Tuning an antibody Fv against a Campylobacter glutamine amidotransferase-like protein

The starting design was an antibody Fv, a paired heavy and light variable domain, modelled against a type 1 glutamine amidotransferase-like domain-containing protein from an uncultured Campylobacter species. All structures and binding effects described here were predicted by computer, and none was measured in a laboratory.

Target sequence: MTEMFLCSYFAGAATLFEDYARQNVRAKEVLFIPTAANVEEYRDYVDEAKEAFVKMGFTLQILDVSKASEAEAKAKISAAQVLYVSGGNTFYLLRELKKKDLAGLIAKRVRSGELIYVGESAGAMIAAPSVEYASVMDEAGEYGAA

Starting design: VH: QVQLVQSGAEVKKPGASVKVSCKASGYTFTGYSISWVRQAPGQGLEWMGVIRPNGSTKYAQKLQGRVTMTTDTSTSTAYMELRSLRSDDTAVYYCARLIHSLMDVWGQGTTVTVSS VL: DIQMTQSPSSLSASVGDRVTITCRASEDINGLLSWYQQKPGKAPKLLIYAADFLHTGVPSRFSGSGSGTDFTLTISSLQPEDFATYYCQQNYRRYTFGQGTKLEIK

Co-folded model of the target and the binder:
């Protein structure tokens, strides 16, 4: 089953994700991609998302796609059960994912049900068709339900 | 269909203010930022600023102190007010919906003429 | 603010020609550049985003390239409907536009 949790502000939706994760996540480890925020002036939501995962008992593995090798990024994404992609600059994120040839791998693993995708703001927008971006941005944890 | 409809043309004297409205329809207004761009006659596009759904704004440096952007979520309407008008503020003023930083849908434009 | 300089300011070309328009940023914009087309009396229309991503519905004869401070819009085979003014815009900080390039069809 394809599983995505898409939100505009993850720290504010953390309780909803925790309820979802209780049923669907075996190991509490998240691959945490903060890359979209690299070029942003305001980044507090990234630290808030990290704190929310830690409070839920997750171990974080940080992957900055802009700095990691293609091989390292692919290996970590292939091994992950939960992937979090932060808010920030959507098009910067798209370019960095394209440079490392990662979008296809992520999409394949999400479609197969092997990877649970958690996207906040920019991270949510790259996961949805452009027509659906507006409805997803306003509702935490509801992309699959919406 | 996504649509932005702007208020009608305005004629103002130097020193006055103008407030242009931009009514959105066909999408969830509170999910997107609105940006304003102006174009003086025969000139290029000039970015004026942006207002985000949470009400925060960022303005072009040249306009800081003279421009105010607001929204009314109950009517799905964005506003741009430019104060202390000068003749070189004569332009067509556009609102545009942002998908992040991209202006994917534009209003029809509002002509503001500032003449003494 | 980041200054965007387009070249040339105008050009004339024939149907079927390959046309190239350049845009230079005053500082690195991290690939965050878009291209717009504007026809007389109309609002601008988005063509290219993030330097080289084609916006939905835009013909494949349009393409973008570049990185750092130097970017290019290319029309591979010019059509009569491509007569317009083209603007680049940086989407990194305070979203400034280039001054425009007027494309005239011979």
């Amino acid at each position: 089953m394809t599983e995505m949790f898409l939100c505009s502000y993850f720290a504010g939706a953390a309780t909803l994700f925790e309820d979802y994760a209780r049923q669907n996540v075996r190991a509490k480890e998240v691959l945490f991609i903060p890359t979209a925020a690299n070029v942003e002036e305001y980044r507090d939501y990234v630290d808030e998302a990290k704190e929310a995962f830690v409070k839920m008992g997750f171990t974080l593995q940080i992957l900055d796609v802009s700095k990691a090798s293609e091989a390292e990024a692919k290996a970590k994404i292939s091994a992950a059960q939960v992937l979090y992609v932060s808010g920030g600059n959507t098009f910067y994120l798209l370019r960095e994912l394209k440079k490392k040839d990662l979008a296809g791998l992520i999409a394949k693993r999400v479609r197969s049900g092997e990877l649970i995708y958690v996207g906040e703001s920019a991270g949510a927008m790259i996961a949805a068709p452009s027509v659906e971006y507006a409805s997803v941005m306003d509702e935490a944890g509801e992309y699959g339900a919406a | 269909q996504v649509q932005l409809v702007q208020s009608g043309a305005e004629v103002k004297k130097p020193g006055a203010s103008v407030k242009v409205s931009c009514k959105a329809s066909g999408y969830t207004f509170t999910g997107y930022s609105i940006s304003w761009v102006r174009q003086a006659p025969g000139q290029g596009l000039e970015w004026m600023g942006v207002i985000r759904p949470n009400g925060s704004t960022k303005y072009a440096q040249k306009l800081q102190g003279r421009v105010t952007m607001t929204t009314d979520t109950s009517t799905s309407t964005a506003y741009m007010e430019l104060r202390s008008l000068r003749s070189d503020d004569t332009a067509v003023y556009y609102c545009a919906r942002l998908i992040h930083s991209l202006m994917d849908v534009w209003g029809q434009g509002t002509t503001v003429t500032v003449s003494s | 603010d980041i200054q965007m300089t387009q070249s040339p300011s105008s050009l004339s070309a024939s149907v079927g020609d390959r046309v190239t328009i350049t845009c230079r940023a005053s500082e690195d914009i991290n690939g965050l550049l878009s291209w717009y087309q504007q026809k007389p009396g109309k609002a601008p229309k988005l063509l290219i985003y993030a330097a080289d991503f084609l916006h939905t519905g835009v013909p494949s004869r349009f393409s973008g390239s570049g990185s750092g401070t130097d970017f290019t819009l290319t029309i591979s085979s010019l059509q009569p409907e491509d007569f317009a003014t083209y603007y680049c815009q940086q989407n990194y900080r305070r979203y400034t536009f280039g001054q425009g390039t007027k494309l005239e069809i011979k």

Residues are numbered sequentially along each chain, not by an antibody numbering scheme. Binder residues are labelled heavy or light.

The Fv sat over a helical stretch of the target and its neighboring loops. Heavy Leu102 and light Leu32, Tyr49 and Ala50 gathered around target Phe91, while heavy His100 hydrogen-bonded to target Thr90. Light Asp52 formed salt bridges with target Arg95 and Lys98, and light Phe53 rested against that lysine. On another side, light Asn30 and Tyr92 lay against target Val39, and heavy Lys58 and light Arg93 paired with target Glu41. Each mutant was built from, and compared with, the best design so far, called the baseline.

Mutant 1. With heavy K58R and light A50Y, the predicted interaction with the target was weakened. Heavy Lys58, in CDR-H2, had formed a salt bridge with target Glu41. Light Ala50, in CDR-L2, had fitted against target Phe91 and Arg95, with a backbone hydrogen bond to the latter. The mutant could not be placed reliably. Arginine keeps the positive charge, whereas tyrosine adds much bulk, so crowding at light position 50 was plausible, though the changes were not separated. Both were dropped.

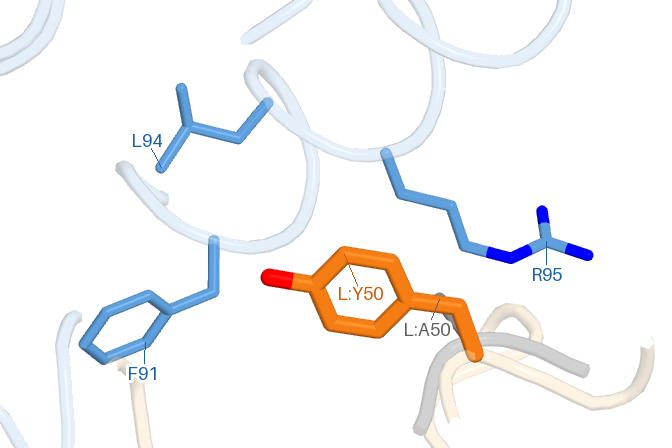
Light A50Y near target Phe91, Leu94 and Arg95, with the old side chain in gray, the new one in orange and target residues in blue. The close-ups each come from a single predicted structure, whose polar contacts are dashed; the text follows the consensus of the predictions, so the two can differ.

Mutant 2. The predicted consequence of heavy S33G was stronger binding. Neither the serine nor the glycine at this CDR-H1 position touched the target consistently, so the contacts did not explain the gain. Glycine allows backbone shapes that other residues resist, which may have helped the loop settle. This mutant became the baseline.

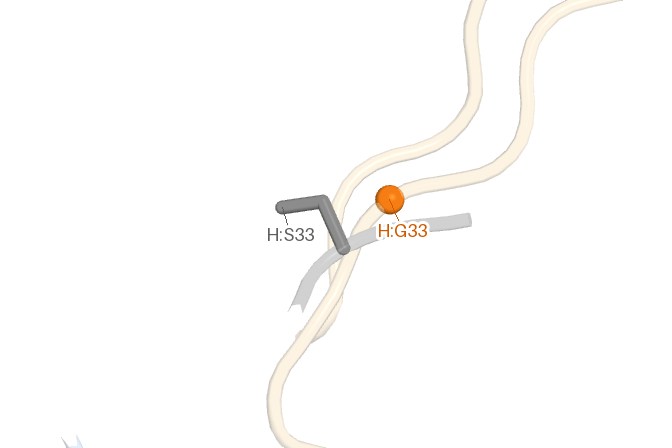
Heavy S33G, with no target residue near enough to be drawn.

Mutant 3. Heavy L102Y and heavy D104E were evaluated together, and this binder was predicted to bind far more weakly than the baseline. In CDR-H3, heavy Leu102 had packed against target Phe91, while heavy Asp104 had made no lasting contact. No dependable pose emerged. The larger, more polar tyrosine may have fitted poorly beside the target's ring, but the longer acid could also have disturbed the loop. Neither change was kept.

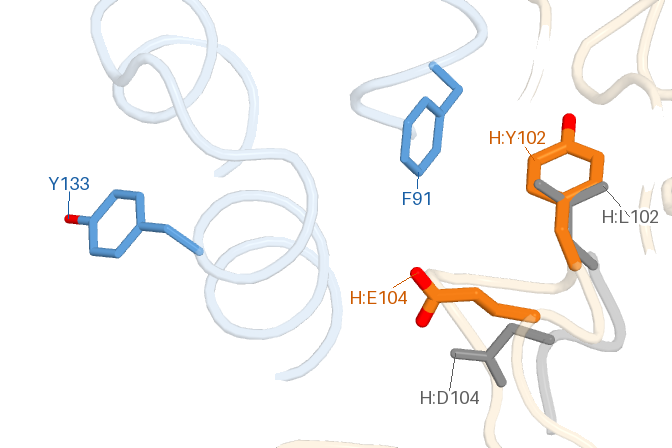
Heavy L102Y and D104E, shown with target Phe91 and Tyr133.

Mutant 4. For light D52K, predicted binding went down sharply. Light Asp52, in CDR-L2, had formed salt bridges with target Arg95 and Lys98, and with lysine there the binding position became uncertain. Reversing the charge presumably turned attraction to this basic patch into repulsion. The aspartate stayed.

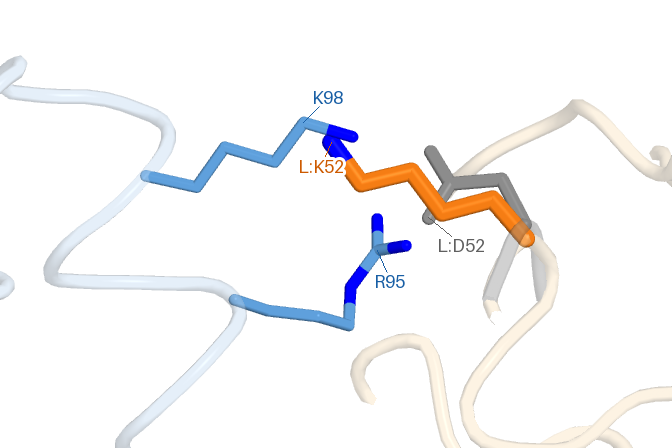
Light D52K laid onto the earlier design's pose, beside target Arg95 and Lys98.

Mutant 5. Once heavy L102K and light L32Y were introduced, binding was expected to fall far below the baseline. Both leucines had touched target Phe91, and light Leu32, in CDR-L1, had also met target Asn89 and Tyr92. No trustworthy arrangement was found. Burying a charge against a nonpolar surface is costly, and a tyrosine might overfill a space suited to leucine, so either change could have been responsible. Both were discarded.

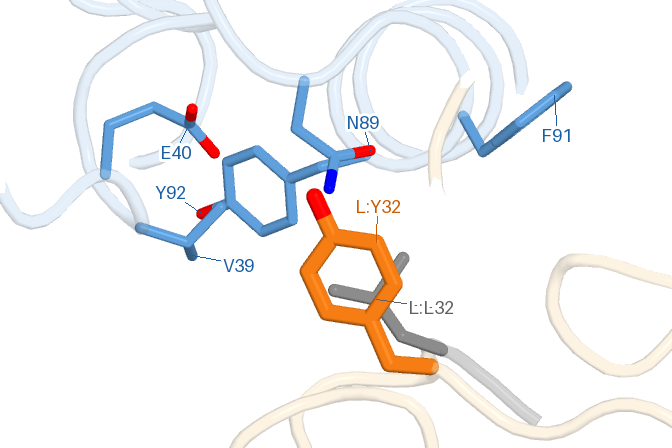
Light L32Y laid onto the earlier design's pose, among target Val39, Glu40, Asn89, Phe91 and Tyr92.

Mutant 6. In the light R94G mutant, the modelled interaction was greatly weakened. Light Arg94, in CDR-L3, had no persistent contact with the target, yet the mutant could not be docked with confidence. No direct contact accounted for this, and any effect on loop shape or overall charge remained conjecture. The baseline was unchanged.

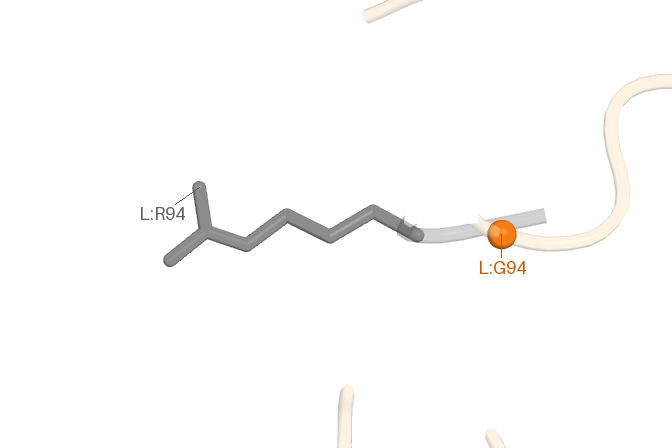
Light R94G, with no target residue close enough to appear.

Mutant 7. The computed consequence of heavy L102I with light Y92W was much weaker binding. Heavy Leu102 had lain against target Phe91, and light Tyr92, in CDR-L3, against target Val39. The mutant's placement was unresolved. Both changes look conservative, but isoleucine branches closer to the backbone than leucine, and tryptophan is larger than tyrosine. Shape may therefore have mattered at one or both sites. Neither change was carried forward.

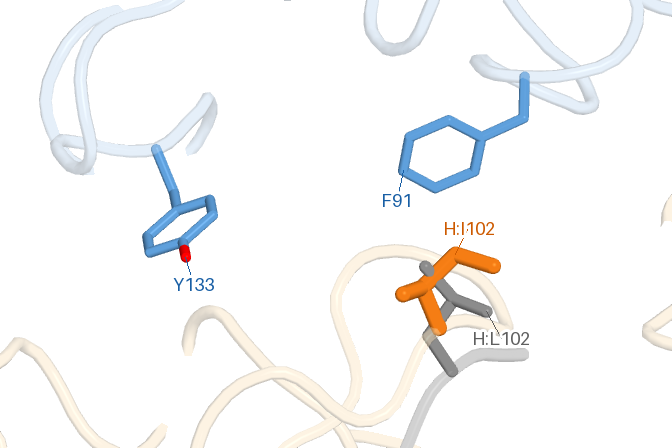
Heavy L102I beside target Phe91 and Tyr133.

Mutant 8. On evaluation, light Y49F was predicted to bind about as strongly as the baseline. Light Tyr49, a framework residue just before CDR-L2, had packed against target Phe91. Phenylalanine kept that contact and also reached target Val131 as the pose shifted. This suggested that the ring was sufficient at this stage, without the hydroxyl. With no clear gain, the tyrosine remained.

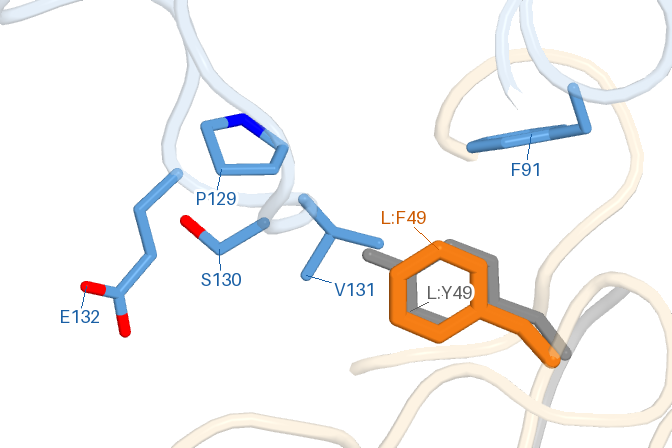
Light Y49F with target Phe91, Pro129, Ser130, Val131 and Glu132.

Mutant 9. With heavy H100E and light R94G, predicted binding went up. Heavy His100, in CDR-H3, had hydrogen-bonded to target Thr90 and packed against it and target Phe91 and Met125. Glutamate gave up the Phe91 and Met125 contacts but stayed against Thr90, now hydrogen-bonding to its backbone as well. A carboxylate is well suited to accepting hydrogen bonds from both a hydroxyl and a backbone amide. Light position 94 made no regular contact before or after. Mutant 6 carried R94G alone on the same baseline and fared much worse, so the glutamate made the difference between the two. Whether the glycine helped alongside it was unknown. Both changes entered the baseline.

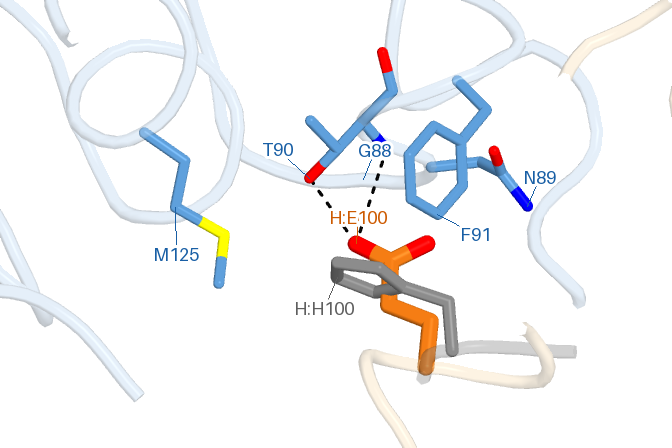
Heavy H100E among target Gly88, Asn89, Thr90, Phe91 and Met125.

Mutant 10. Once heavy G26N and heavy M103I were added, binding was expected to increase relative to the baseline. Position 26 lies in CDR-H1 and position 103 in CDR-H3, and neither engaged the target steadily before or after. The pose shifted, so an indirect effect on how the loops sat was possible, but the contacts gave no explanation and neither change could be credited alone. Both were kept.

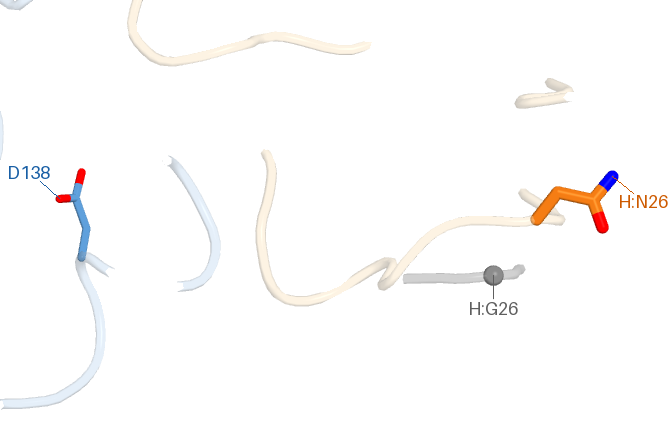
Heavy G26N, shown with target Asp138.

Mutant 11. In the mutant combining light N30L and light A51G, the predicted interaction was weakened. Leucine at position 30, in CDR-L1, met target Val39 and Tyr92 just as asparagine had. Position 51, in CDR-L2, only grazed target Arg95 as either alanine or glycine. However, neighboring light Ala50 lost its packing against Arg95. Glycine may have loosened that loop, although the two changes were not tested apart. The baseline stood.

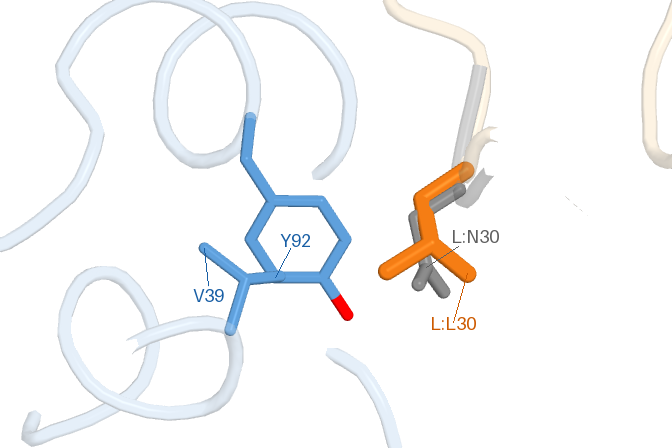
Light N30L beside target Val39 and Tyr92.

Mutant 12. The modelled consequence of light N30Y was essentially preserved binding. Tyrosine took over the asparagine's contacts with target Val39 and Tyr92, while light Tyr92 lost its own contact with target Val39. The site evidently had room for a ring, but the extra bulk may simply have displaced a neighbor. The asparagine was retained.

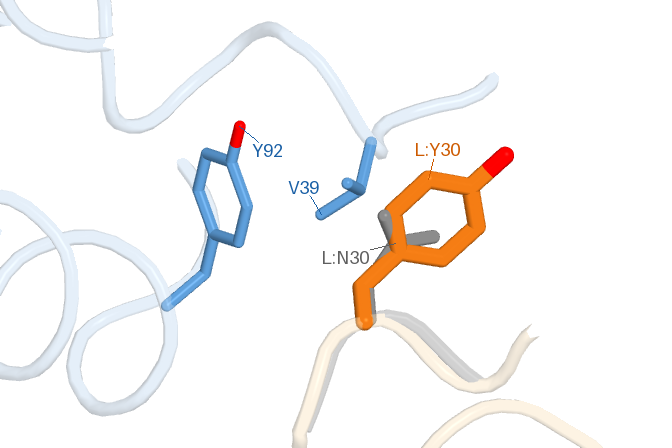
Light N30Y beside target Val39 and Tyr92.

Mutant 13. Heavy L102G was evaluated, and this binder was predicted to bind far more weakly than the baseline. Glycine removed the side chain that had packed against target Phe91, and no convincing pose remained. Unlike the earlier changes here, this one came alone, tying the loss to this position. Lost nonpolar packing, perhaps with a floppier CDR-H3, was the likely cause. The leucine stayed.

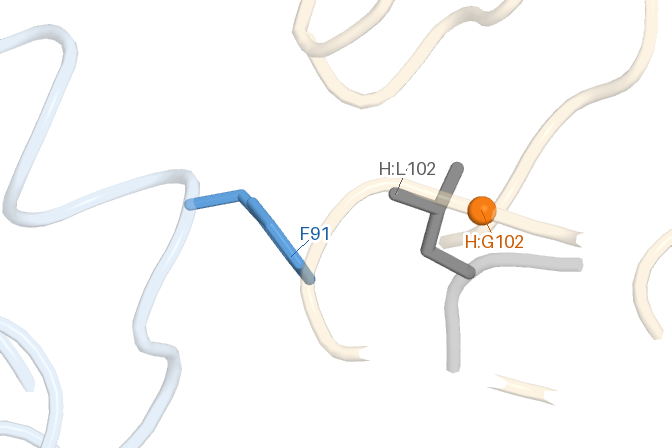
Heavy L102G laid onto the earlier design's pose, next to target Phe91.

Mutant 14. For heavy T28P with heavy L102P, computed binding dropped steeply. Heavy Thr28, in CDR-H1, had no stable contact with the target, whereas heavy Leu102 had leaned on target Phe91. The mutant could not be positioned with any certainty. Proline restricts the backbone and lacks leucine's reach, so the result fitted a need for leucine's shape at position 102, though harm from T28P was not excluded. Both changes were set aside.

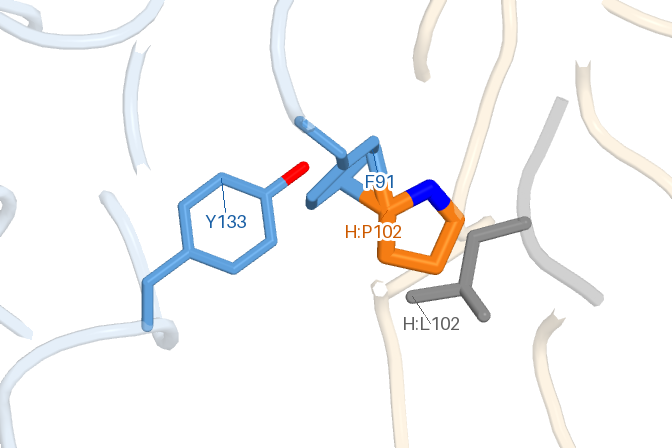
Heavy L102P near target Phe91 and Tyr133.

Mutant 15. With heavy Y32R and light H55Y in place, binding was expected to stay about level with the baseline. Heavy Tyr32, in CDR-H1, had hydrogen-bonded to the backbone of target Glu132 and packed against it and target Ser135. Light His55, in CDR-L2, had brushed target Glu132. Neither replacement held a contact, even though arginine could in principle pair with glutamate. Elsewhere, light Asp52 gained a backbone hydrogen bond to target Lys98, and light Leu32 lost touch with target Tyr92. Gains and losses may have offset each other. Neither change was adopted.

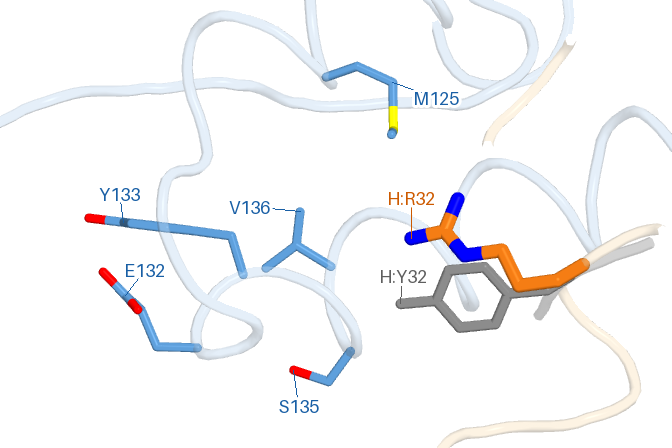
Heavy Y32R with target Met125, Glu132, Tyr133, Ser135 and Val136.

Mutant 16. In the heavy G31K mutant, the predicted interaction was strengthened. Heavy Gly31, in CDR-H1, had only skimmed target Ser135 and Val136, and the lysine made no sustained contact. The gains lay elsewhere: heavy Arg97 and light His55 packed against target Glu132, and light Asp52 formed a backbone hydrogen bond with target Lys98. The lysine therefore seemed to act indirectly, perhaps by altering how the loops sat. This mutant became the baseline.

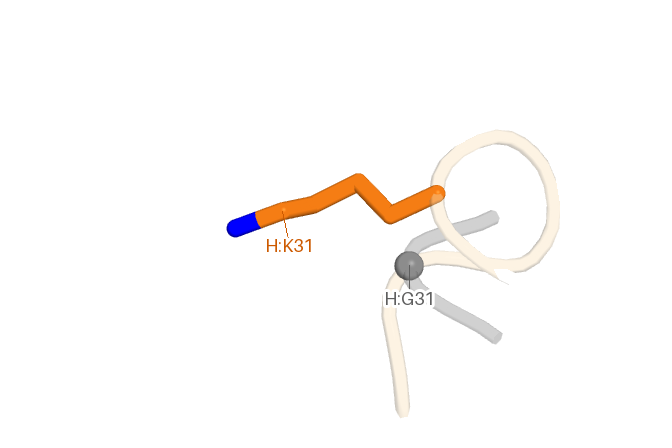
Heavy G31K, with no target residue within drawing distance.

Mutant 17. The predicted consequence of heavy L102K with light F53Y was greatly weakened binding. Heavy Leu102 had contacted target Phe91, and light Phe53, in CDR-L2, had nestled among target Leu94, Arg95, Lys98 and Ala134. No reliable pose was obtained. Both changes added polarity at packed sites. L102K had also appeared in the much weaker mutant 5, making it a suspect, but the effect of F53Y alone stayed unknown. Both were rejected.

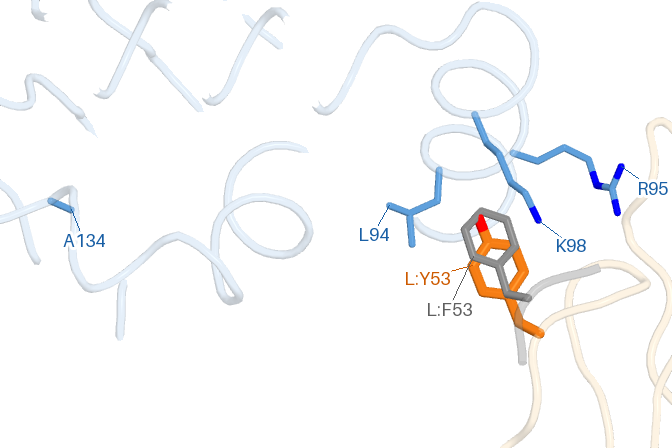
Light F53Y among target Leu94, Arg95, Lys98 and Ala134.

The best design overall was mutant 16, which carried heavy G26N, G31K, S33G, H100E and M103I, together with light R94G. It was predicted to bind far better than the starting design, with a confidently modelled interface. Of the changed residues, only heavy Glu100 contacted the target steadily.

Final design: VH: QVQLVQSGAEVKKPGASVKVSCKASNYTFTKYGISWVRQAPGQGLEWMGVIRPNGSTKYAQKLQGRVTMTTDTSTSTAYMELRSLRSDDTAVYYCARLIESLIDVWGQGTTVTVSS VL: DIQMTQSPSSLSASVGDRVTITCRASEDINGLLSWYQQKPGKAPKLLIYAADFLHTGVPSRFSGSGSGTDFTLTISSLQPEDFATYYCQQNYRGYTFGQGTKLEIK

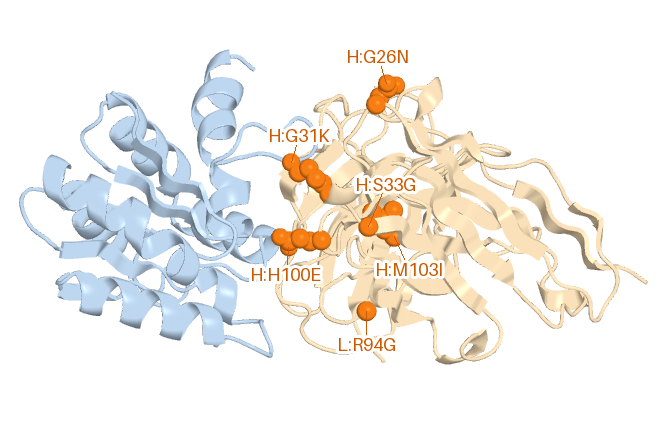
The whole final complex, with the target in pale blue, the binder in pale orange and the side chains that differ from the start as orange spheres.

For this target, the predictions favored a closely fitted nonpolar cluster around target Phe91, formed by heavy Leu102, light Leu32 and an aromatic ring at light position 49. They favored an acid at light position 52, facing target Arg95 and Lys98, with light Ala50 and Phe53 packed alongside. At heavy position 100, they favored glutamate hydrogen-bonding to target Thr90, at least in the presence of light Gly94.

At the edges of the final model, heavy Arg97 formed a salt bridge with target Glu132, supported by heavy Ile99 and light His55. Light Tyr49 and Thr56 hydrogen-bonded to the backbone of the same target loop. Light Asn30, Tyr92 and Arg93 held target Val39, with position 30 also tolerating tyrosine. The starting salt bridges to target Glu41 were absent, suggesting that they were dispensable.

The predictions argued against a positive charge at light position 52, against light R94G on its own, and against replacing heavy Leu102, since every mutant that did so fared far worse. More tentatively, because those changes came in pairs, they discouraged larger residues at light positions 32, 50 and 92. They also favored exploring heavy CDR-H1, where G31K and S33G each improved predicted binding without a steady contact of their own.